A tryptophan on a strand of slr0729, a thylakoid-associated protein from Synechocystis sp., is the most distinctive residue of the site examined here. The binder is an antibody Fv whose light chain gathers around this tryptophan while its heavy chain reaches toward neighbouring helices. Structures and outcomes alike are computed, not measured, with each change judged from a model's assessment of the interface.

Target: MTSTTPEIEALAADIGEQIAIDVAKWNLFLAEAHLHIPLAERVYPLLEKDELGRAGVEAALKDLSVAIGGGKVNISLLDALSSTMVNRLLTLLEEYQSKNF

Starting design: VH: EVQLVQSGAEVKKPGASVKVSCKASGYTFTSYPIHWVRQAPGQGLEWIGGISLSLDEIYYRRKFQGRVTMTADTSTSTVYMELSSLRSEDTAVYYCARYNYNASSGTIGFDYWGQGTLVTVSS VL: DVQVTQSPSSLSASVGDRVTITCRSSQSLLFFFGIQFLSWYLHKPGKAPQLLIYDASKRVSGVPDRFSGSGSGTDFTLTISSLQPEDFATYYCLQRYENTWTFGQGTKVEIK

A model of the two together, with the target as the first chain:
């Protein structure tokens, strides 16, 4: 039930090293973009409750915002990731759940 | 600890190619991009390009596009930079550097560098 | 391509002086709100460059607190609040725009 900071930080590190934003001509690791911890916080409950699935992960991604164009435009993190990165995130989360739950 | 160890100095003639190696150790090789930077005599640092195995991306500075090729061998944790059609102005010390983006260390940038490889192009 | 201009090209100063180096980019670095891909490096002859400052103003662990970075958008500054003998070096800013990294031409700091 209780999520701890070390577990979320471990998941965030994995996410931040493997998932990257692909917007315009930029490729940024989620750790570079400071989005790895917020994303880990939103998806970790899905792992705890055994509710991991594509729809839940995409909803978490859609709930996060990326400000671009000097803050003039906001897009969702879901829209900032290629389909390859979304699939990689889902696989990463499935593997993390299998190893830790 | 993180180490980047480069191949030895090279002497080449104009028109030839050179391939410099950079062997990484002390970290997860595929997680961190490796970039290449050079310094010609009396000049500043110049970025050449970088390779990210994690993202399956290779970036080249436009000036080197078409003359530079970067590859990696994961079985030996080694990155290669090949520069073709060498000219005298390509005489420089060539460095490889690891691109760190680890938010837990707080560092984003080129945190570890190889020792440099002198490439001399002379007629 | 992005142009990055440092000034001055060189300077001479005494131990204890405050030193200021500027870096100007032809492209604003404010594409992603709150993130500035501008870093500062120290380079001494015969050694590899050393990262001092990243994200315009964040000091790398172990770098003395006399080094500080500031600036936003196109104009950036490295400040050494009290120059020490070991600070004799050439300093470079490094800018990232999209997937291209560009060094400034360097600033040589000589200690009188």
């Amino acid at each position: 039930m209780t999520s701890t900071t070390p577990e979320i930080e471990a998941l965030a590190a994995d996410i931040g090293e493997q998932i990257a934003i692909d917007v315009a001509k930029w490729n940024l690791f989620l750790a570079e973009a400071h989005l790895h911890i917020p994303l880990a916080e939103r998806v970790y409950p899905l792992l705890e409750k055994d509710e991991l699935g594509r729809a839940g992960v995409e909803a978490a991604l859609k709930d996060l915002s990326v400000a671009i164009g000097g803050g003039k435009v906001n897009i969702s993190l879901l829209d900032a990731l290629s389909s390859t990165m979304v699939n990689r995130l889902l696989t990463l989360l499935e593997e993390y759940q299998s190893k830790n739950f | 600890e993180v180490q980047l160890v480069q191949s030895g100095a090279e002497v080449k003639k104009p028109g030839a190619s050179v391939k410099v190696s950079c062997k990484a150790s002390g970290y997860t090789f595929t997680s961190y991009p490796i970039h290449w930077v050079r310094q010609a005599p009396g000049q500043g640092l110049e970025w050449i390009g970088g390779i990210s195995l994690s993202l399956d991306e290779i970036y080249y500075r436009r000036k080197f596009q078409g003359r530079v090729t970067m590859t990696a061998d994961t079985s030996t944790s080694t990155v290669y930079m090949e520069l073709s059609s060498l000219r005298s102005e390509d005489t420089a010390v060539y460095y490889c550097a690891r691109y760190n983006y680890n938010a837990s260390s707080g560092t984003i940038g080129f945190d570890y560098w190889g020792q440099g490889t002198l490439v001399t192009v002379s007629s | 391509d992005v142009q990055v201009t440092q000034s001055p090209s060189s300077l001479s100063a005494s131990v204890g002086d405050r030193v200021t180096i500027t870096c100007r980019s032809s492209q604003s670095l404010l594409f992603f709100f709150g993130i500035q891909f501008l870093s500062w490096y120290l380079h001494k002859p015969g050694k590899a460059p050393q990262l001092l400052i990243y994200d315009a103003s964040k000091r790398v662990s172990g770098v003395p607190d006399r080094f500080s970075g500031s600036g936003s958008g196109t104009d950036f500054t490295l400040t050494i609040s009290s120059l020490q003998p070991e600070d004799f070096a050439t300093y470079y800013c490094l800018q990232r725009y999209e997937n291209t990294w560009t060094f400034g031409q360097g600033t040589k700091v000589e200690i009188k």

Numbering is sequential along each chain and follows no antibody scheme. Binder residues are labelled heavy or light, and unlabelled residues, such as that tryptophan, Trp26, belong to the target. Each mutant is built on and compared with the working design, the best so far.

## Mutant 1: heavy 102, light 33

This mutant has glycine in place of heavy Asn102, which has no stable contact, and leucine in place of light Phe33, which lies against Ala67 and Gly71. The pair is predicted to be harmless but is not kept. Both new residues only graze the target, suggesting that the ring is dispensable.

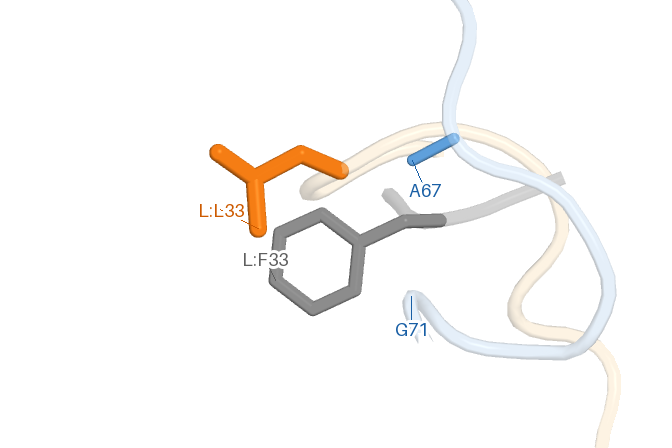
Leucine (orange) in place of light Phe33 (gray), with target Ala67 and Gly71 (blue). Here and below, any dashes link polar atoms that lie close in one sampled model; the discussion ignores those that don't recur across predictions.

## Mutant 2: heavy 104, light 33

Leucine in place of light Phe33 now accompanies arginine in place of heavy Ser104, which lacks a steady partner. The mutant performs comparably in silico and is set aside. The arginine forms a salt bridge with Asp14, perhaps offset by lost packing on Trp26 and Glu32 elsewhere.

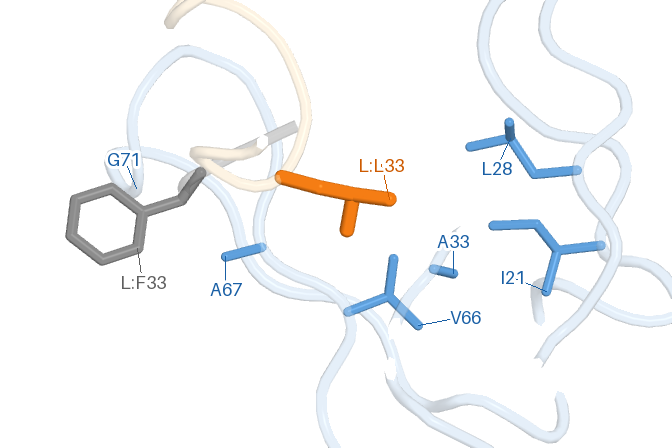
Leucine in place of light Phe33, near target Ala33, Val66 and Ala67.

## Mutant 3: heavy 31 and 54

Arginine stands in place of heavy Ser31, which brushes Glu17, and tyrosine in place of heavy Ser54, which hydrogen-bonds to Glu17 and Arg88. Predicted binding is about the same, so the serines stay. Both larger side chains reach Gln18, but neighbouring residues lose packing, possibly cancelling the gain.

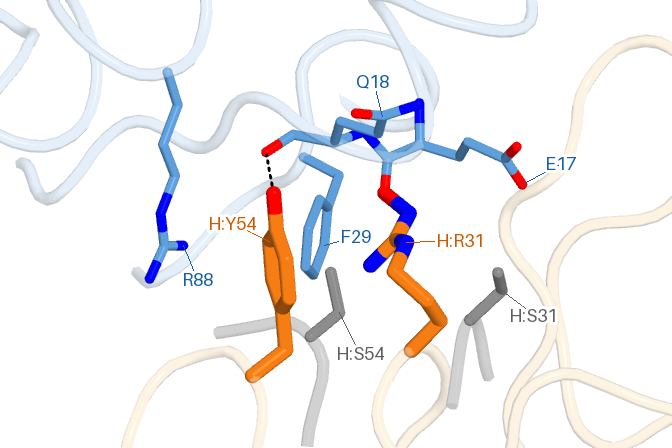
Arginine in place of heavy Ser31 and tyrosine in place of heavy Ser54, with target Glu17, Gln18, Phe29 and Arg88.

## Mutant 4: heavy 57, light 32

The changes are lysine in place of heavy Glu57, which skims Asn27, and isoleucine in place of light Phe32, which nestles among Ile21, Trp26, Leu28, Val66 and Ile68. They are predicted to be harmless and are not retained. Isoleucine keeps only Leu28, so this position apparently need not fill the hydrophobic patch.

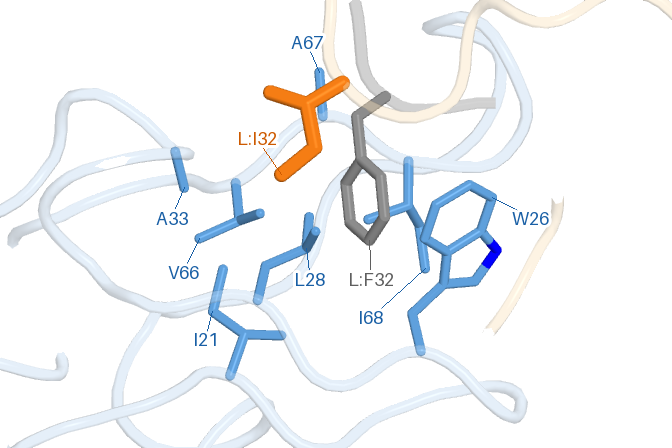
Isoleucine in place of light Phe32, among target Ile21, Trp26, Leu28, Val66 and Ile68.

## Mutant 5: heavy 108, light 99

Phenylalanine goes in place of heavy Ile108, which rests on Glu32, and glutamine in place of light Asn99, which hydrogen-bonds to Lys25 and Asn27 and touches Trp26. The mutant underperforms in silico. The ring scarcely meets Glu32 and the longer amide holds only Asn27, so either loss could be responsible.

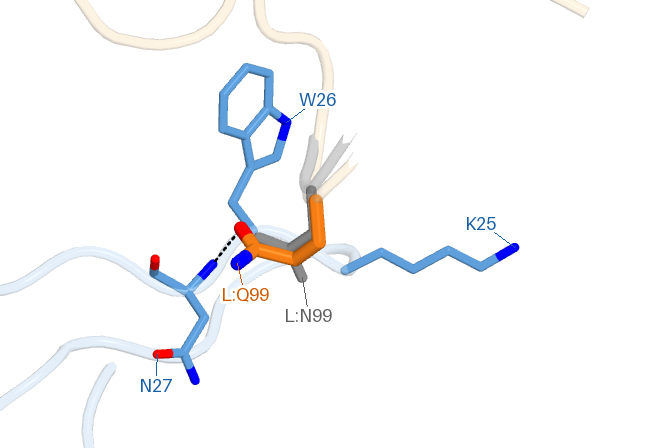
Glutamine in place of light Asn99, beside target Lys25, Trp26 and Asn27.

## Mutant 6: heavy 99, light 98

Here leucine is in place of heavy Tyr99, a hydrogen-bond partner of Glu32, and aspartate in place of light Glu98, which lies along Lys25 and Trp26. By the model, this mutant is far less likely to bind. No reliable pose emerges to explain it, though leucine lacks tyrosine's hydrogen-bonding hydroxyl.

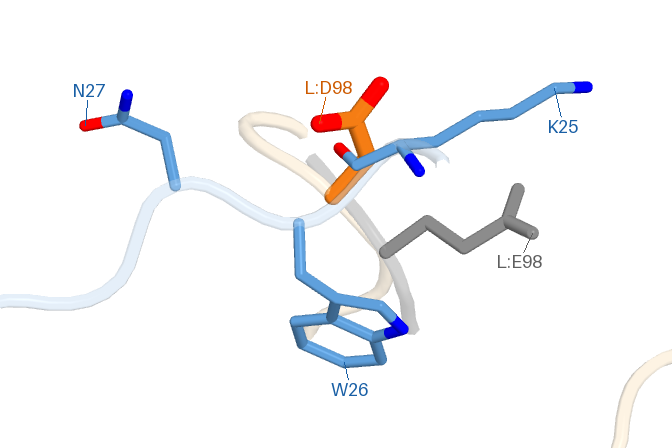
Aspartate in place of light Glu98, with target Lys25, Trp26 and Asn27.

## Mutant 7: light 35 and 97

Valine in place of light Ile35, which contacts Ala33 and His34, is paired with phenylalanine in place of light Tyr97, which flanks Trp26. The result is a slightly poorer predicted binder. Both residues keep their partners, so the cost may be indirect, as light Phe31 slips off Trp26.

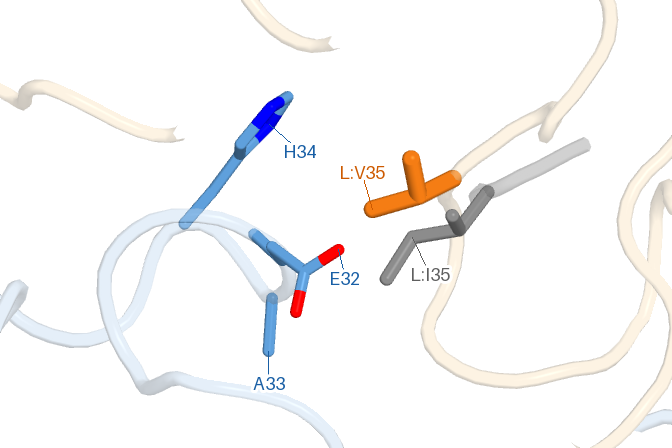
Valine in place of light Ile35, near target Glu32, Ala33 and His34.

## Mutant 8: heavy 57, light 32

Lysine in place of heavy Glu57, beside Asn27, returns with leucine in place of light Phe32 in the hydrophobic patch. The combination is predicted to be harmful. Leucine touches Trp26, Leu28 and Ile68, yet fares worse than isoleucine in the otherwise identical mutant 4. Branching next to the backbone may suit this loop better than leucine's shape does.

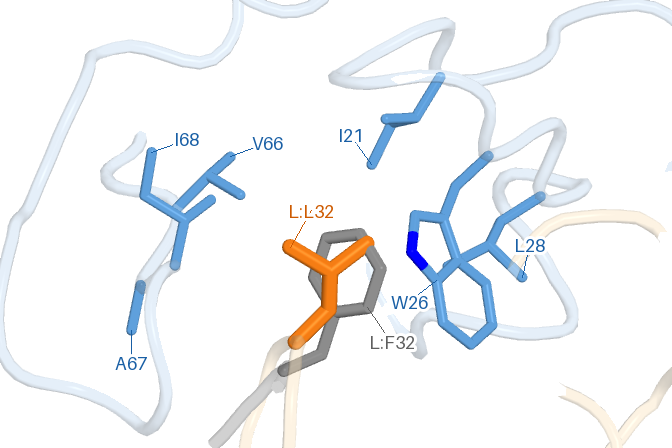
Leucine in place of light Phe32, among target Trp26, Leu28 and Ile68.

## Mutant 9: heavy 101, light 32

This mutant puts threonine in place of heavy Tyr101, which spans Glu17, Phe29, Ala31 and Glu32, and isoleucine in place of light Phe32 in the hydrophobic patch. It outperforms in silico and becomes the working design. Threonine makes a backbone hydrogen bond with Glu32, and the following heavy residues reach His36 and Ala13. A smaller side chain may let CDR-H3 settle closer, although the isoleucine, on Leu28, could also contribute.

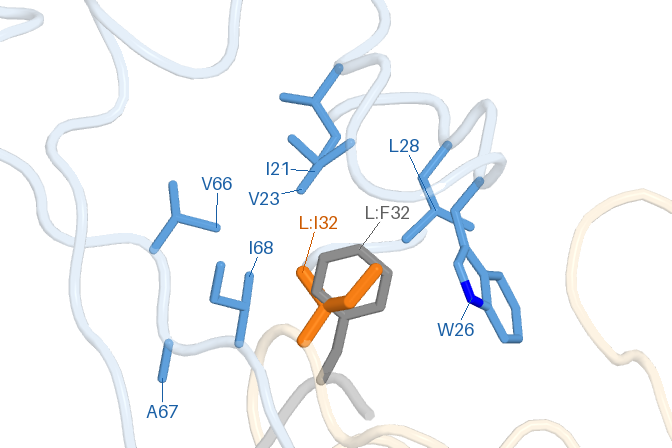
Isoleucine in place of light Phe32, with target Ile21, Trp26, Leu28 and Ile68.

## Mutant 10: heavy 99 and 108

Lysines stand in place of heavy Tyr99 and heavy Ile108, both in contact with Glu32. The mutant is a poorer predicted binder. Heavy Lys99 forms a salt bridge with Glu32, but heavy Thr101 loses its backbone bond there. Crowding positive charges together may cost more than the ion pair repays.

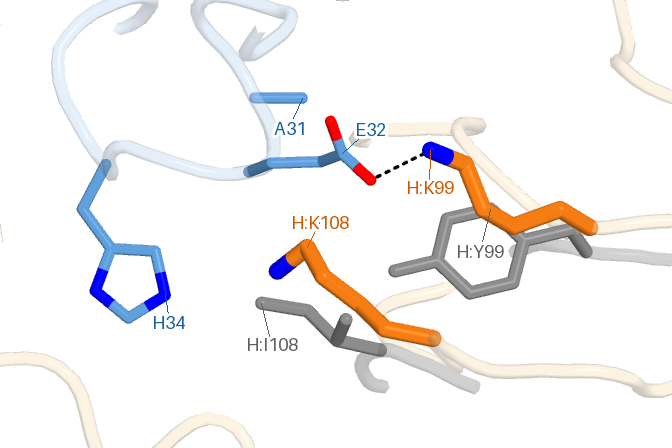
Lysines in place of heavy Tyr99 and heavy Ile108, around target Ala31, Glu32 and His34.

## Mutant 11: heavy 102, light 30

Glycines go in place of heavy Asn102, now hydrogen-bonded to Ala31 and His36, and light Leu30, which grazes Gly69 and Gly70. The pair is predicted to be slightly helpful and is carried forward. Neither glycine makes firm contact, but heavy Ala103 settles against Gly16 and Glu17, perhaps through added loop flexibility.

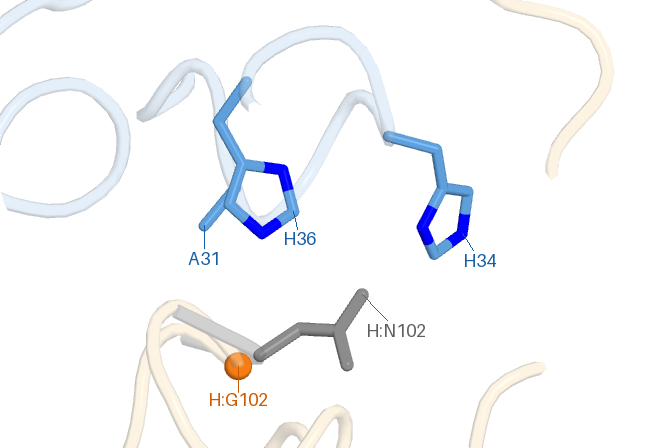
Glycine in place of heavy Asn102, near target Ala31, His34 and His36.

## Mutant 12: heavy 108, light 98

The changes are arginine in place of heavy Ile108, against Glu32, and valine in place of light Glu98, along Lys25 and Trp26. The mutant is about as likely to bind, by the model, and is not adopted. Arginine adds hydrogen bonds to His34 and the Glu32 backbone, while heavy Thr101 loses its own. Valine preserves the packing, suggesting that charge is unnecessary there.

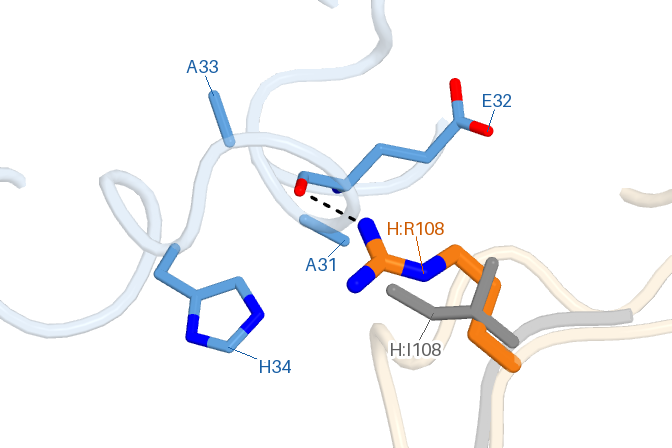
Arginine in place of heavy Ile108, with target Glu32 and His34.

## Mutant 13: light 98 and 99

Isoleucine in place of light Glu98 and glutamine in place of light Asn99 alter residues that line Lys25 through Asn27. They are predicted to be harmless, and the working design stands. Isoleucine maintains the packing, and glutamine again holds only Asn27. This tolerance casts suspicion on the phenylalanine in mutant 5, though the backgrounds differ.

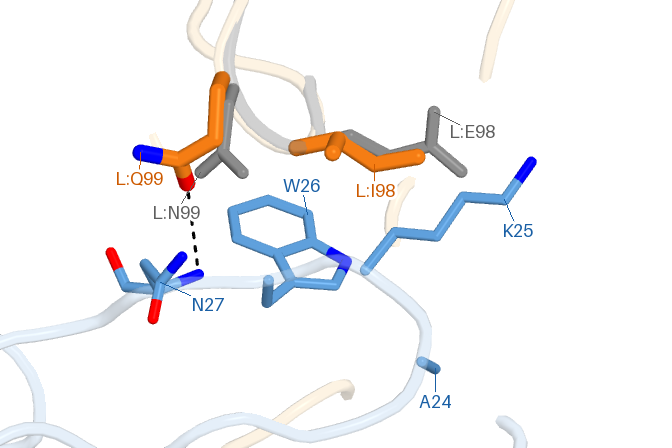
Isoleucine in place of light Glu98 and glutamine in place of light Asn99, along target Ala24 through Asn27.

## Mutant 14: heavy 31 and 59

Lysine is in place of heavy Ser31, now hydrogen-bonded to Glu17, and histidine in place of heavy Tyr59, which bonds to Asn27. The mutant roughly ties in silico and is not kept. Lysine forms salt bridges with Asp14 and Glu17 while histidine lets go of Asn27, plausibly an even trade.

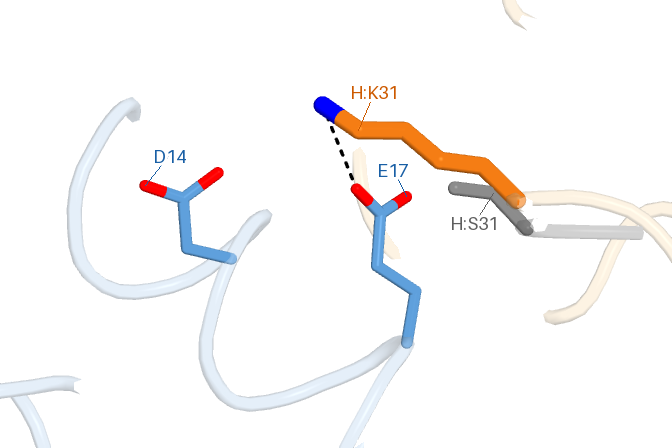
Lysine in place of heavy Ser31, with target Asp14 and Glu17.

## Mutant 15: heavy 31 and 103

Arginine in place of heavy Ser31, the Glu17 partner, comes with aspartate in place of heavy Ala103, which fits against Ala13, Gly16 and Glu17. The pair is predicted to be harmful. Arginine pairs with Glu17, but aspartate loses the close fit, probably because a carboxylate suits this acidic helix poorly.

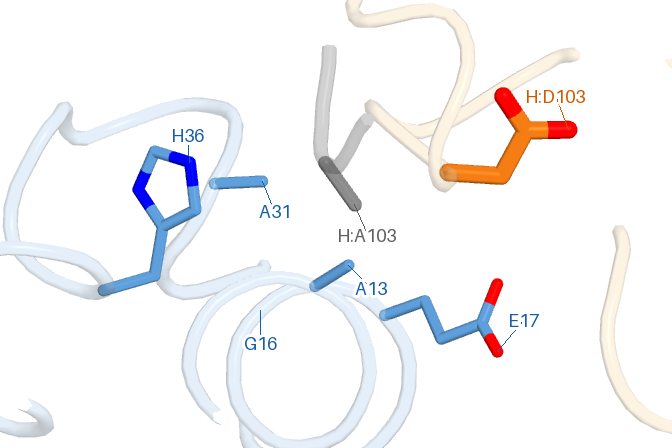
Aspartate in place of heavy Ala103, near target Ala13, Gly16, Glu17 and His36.

## Mutant 16: heavy 57 and 101

This mutant has lysine in place of heavy Glu57, which rests on Asn27, and tyrosine in place of heavy Thr101, which touches Phe29 and bonds to the Glu32 backbone. It underperforms in silico. Lysine gains a salt bridge with Asp22, but CDR-H3 loses backbone bonds to Glu32 and His36, suggesting that the ring displaces the loop.

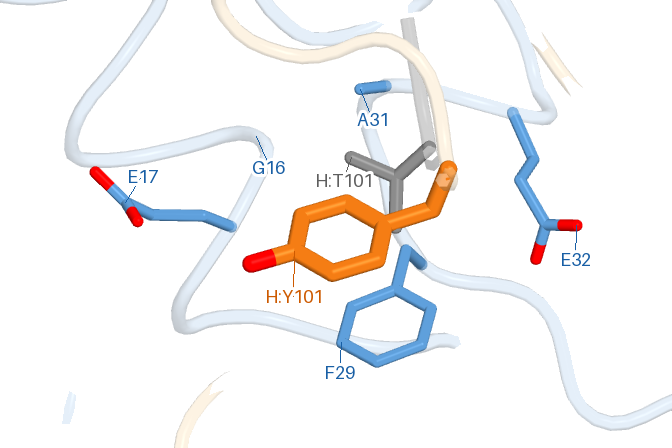
Tyrosine in place of heavy Thr101, with target Glu17, Phe29 and Glu32.

## Mutant 17: heavy 101 and 103

Tyrosine in place of heavy Thr101, by Phe29 and Glu32, joins serine in place of heavy Ala103, on the acidic helix. The mutant is less likely to bind, by the model. The Glu32 backbone bond survives, but serine has no lasting contact. Either tyrosine's bulk or serine's polarity may lift the loop off the helix.

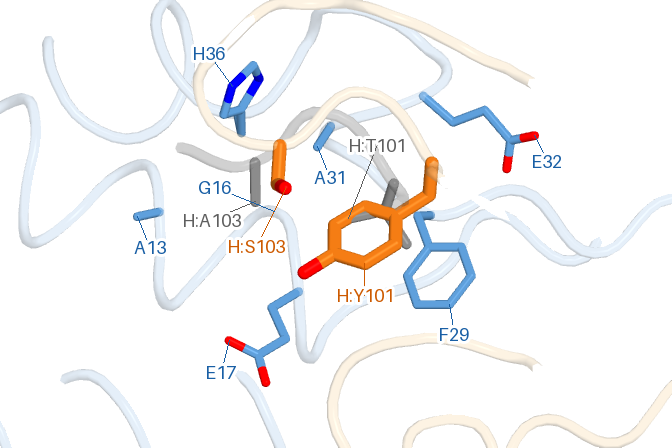
Tyrosine in place of heavy Thr101 and serine in place of heavy Ala103, with target Ala13, Glu17, Phe29 and Glu32.

## Mutant 18: heavy 104, light 33

Arginine goes in place of heavy Ser104, which skims Ala13, and leucine in place of light Phe33, now among Ile21, Trp26, Leu28 and Val66. The mutant is a better predicted binder, and both changes are kept. Arginine forms salt bridges with Asp14 and Glu17, while leucine meets Ala33, Leu35 and Val66 and pairs backbones with Ala67. The same changes are neutral in mutant 2, so their value appears to depend on the reshaped loops.

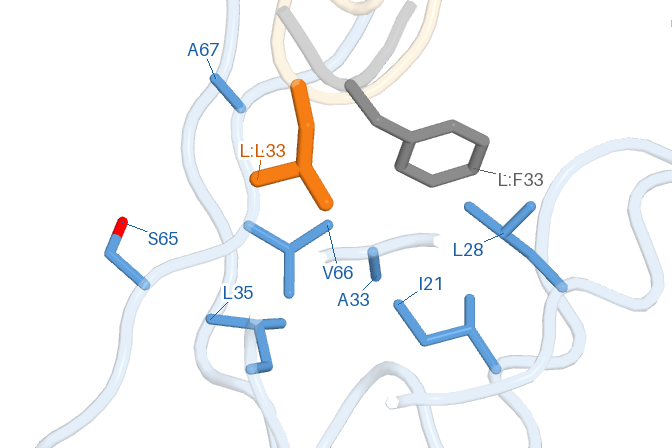
Leucine in place of light Phe33, among target Ala33, Leu35, Val66 and Ala67.

## What the predictions favor

Mutant 18 is the best design overall and a far better predicted binder than the start. It carries heavy Thr101, heavy Gly102 and heavy Arg104, together with light Gly30, light Ile32 and light Leu33.

Final design: VH: EVQLVQSGAEVKKPGASVKVSCKASGYTFTSYPIHWVRQAPGQGLEWIGGISLSLDEIYYRRKFQGRVTMTADTSTSTVYMELSSLRSEDTAVYYCARYNTGARSGTIGFDYWGQGTLVTVSS VL: DVQVTQSPSSLSASVGDRVTITCRSSQSLGFILGIQFLSWYLHKPGKAPQLLIYDASKRVSGVPDRFSGSGSGTDFTLTISSLQPEDFATYYCLQRYENTWTFGQGTKVEIK

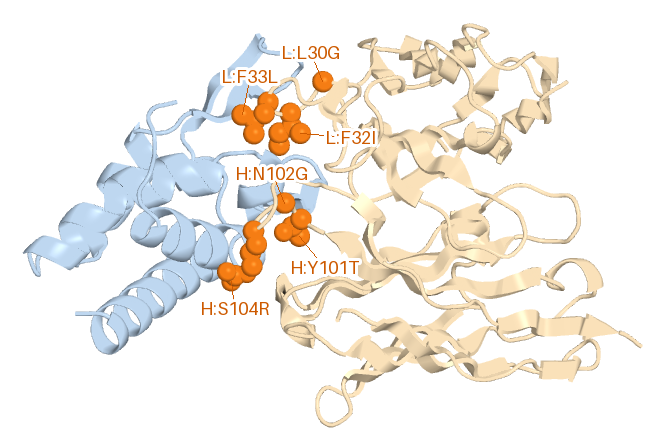
The final complex, with the target pale blue, the binder pale orange and side chains that differ from the start as orange spheres.

The predictions favor a largely hydrophobic collar around Trp26, supplied by aromatic residues at light 31, 37 and 97 and isoleucine at light 32. Light Leu33 and light Ile35 extend that surface, and the CDR-L1 backbone bonds to Ala67, Gly69 and Gly70. Glu32 is held by light Arg96 and heavy Tyr99, Asn27 by heavy Tyr59 and an amide at light 99, and Phe29 by nonpolar heavy Pro33 and heavy Leu55. In CDR-H3, the favored pattern is small residues at heavy 101 to 103 followed by an arginine facing Asp14 and Glu17.

Because the changes come in pairs, individual blame is mostly uncertain. The disfavored mutants include those that restore tyrosine at heavy 101, put a polar or acidic residue at heavy 103, replace heavy Tyr99, or place phenylalanine at heavy 108 or leucine at light 32. An added salt bridge does not reliably improve predicted binding, and it appears most useful when the surrounding loops keep their close fit.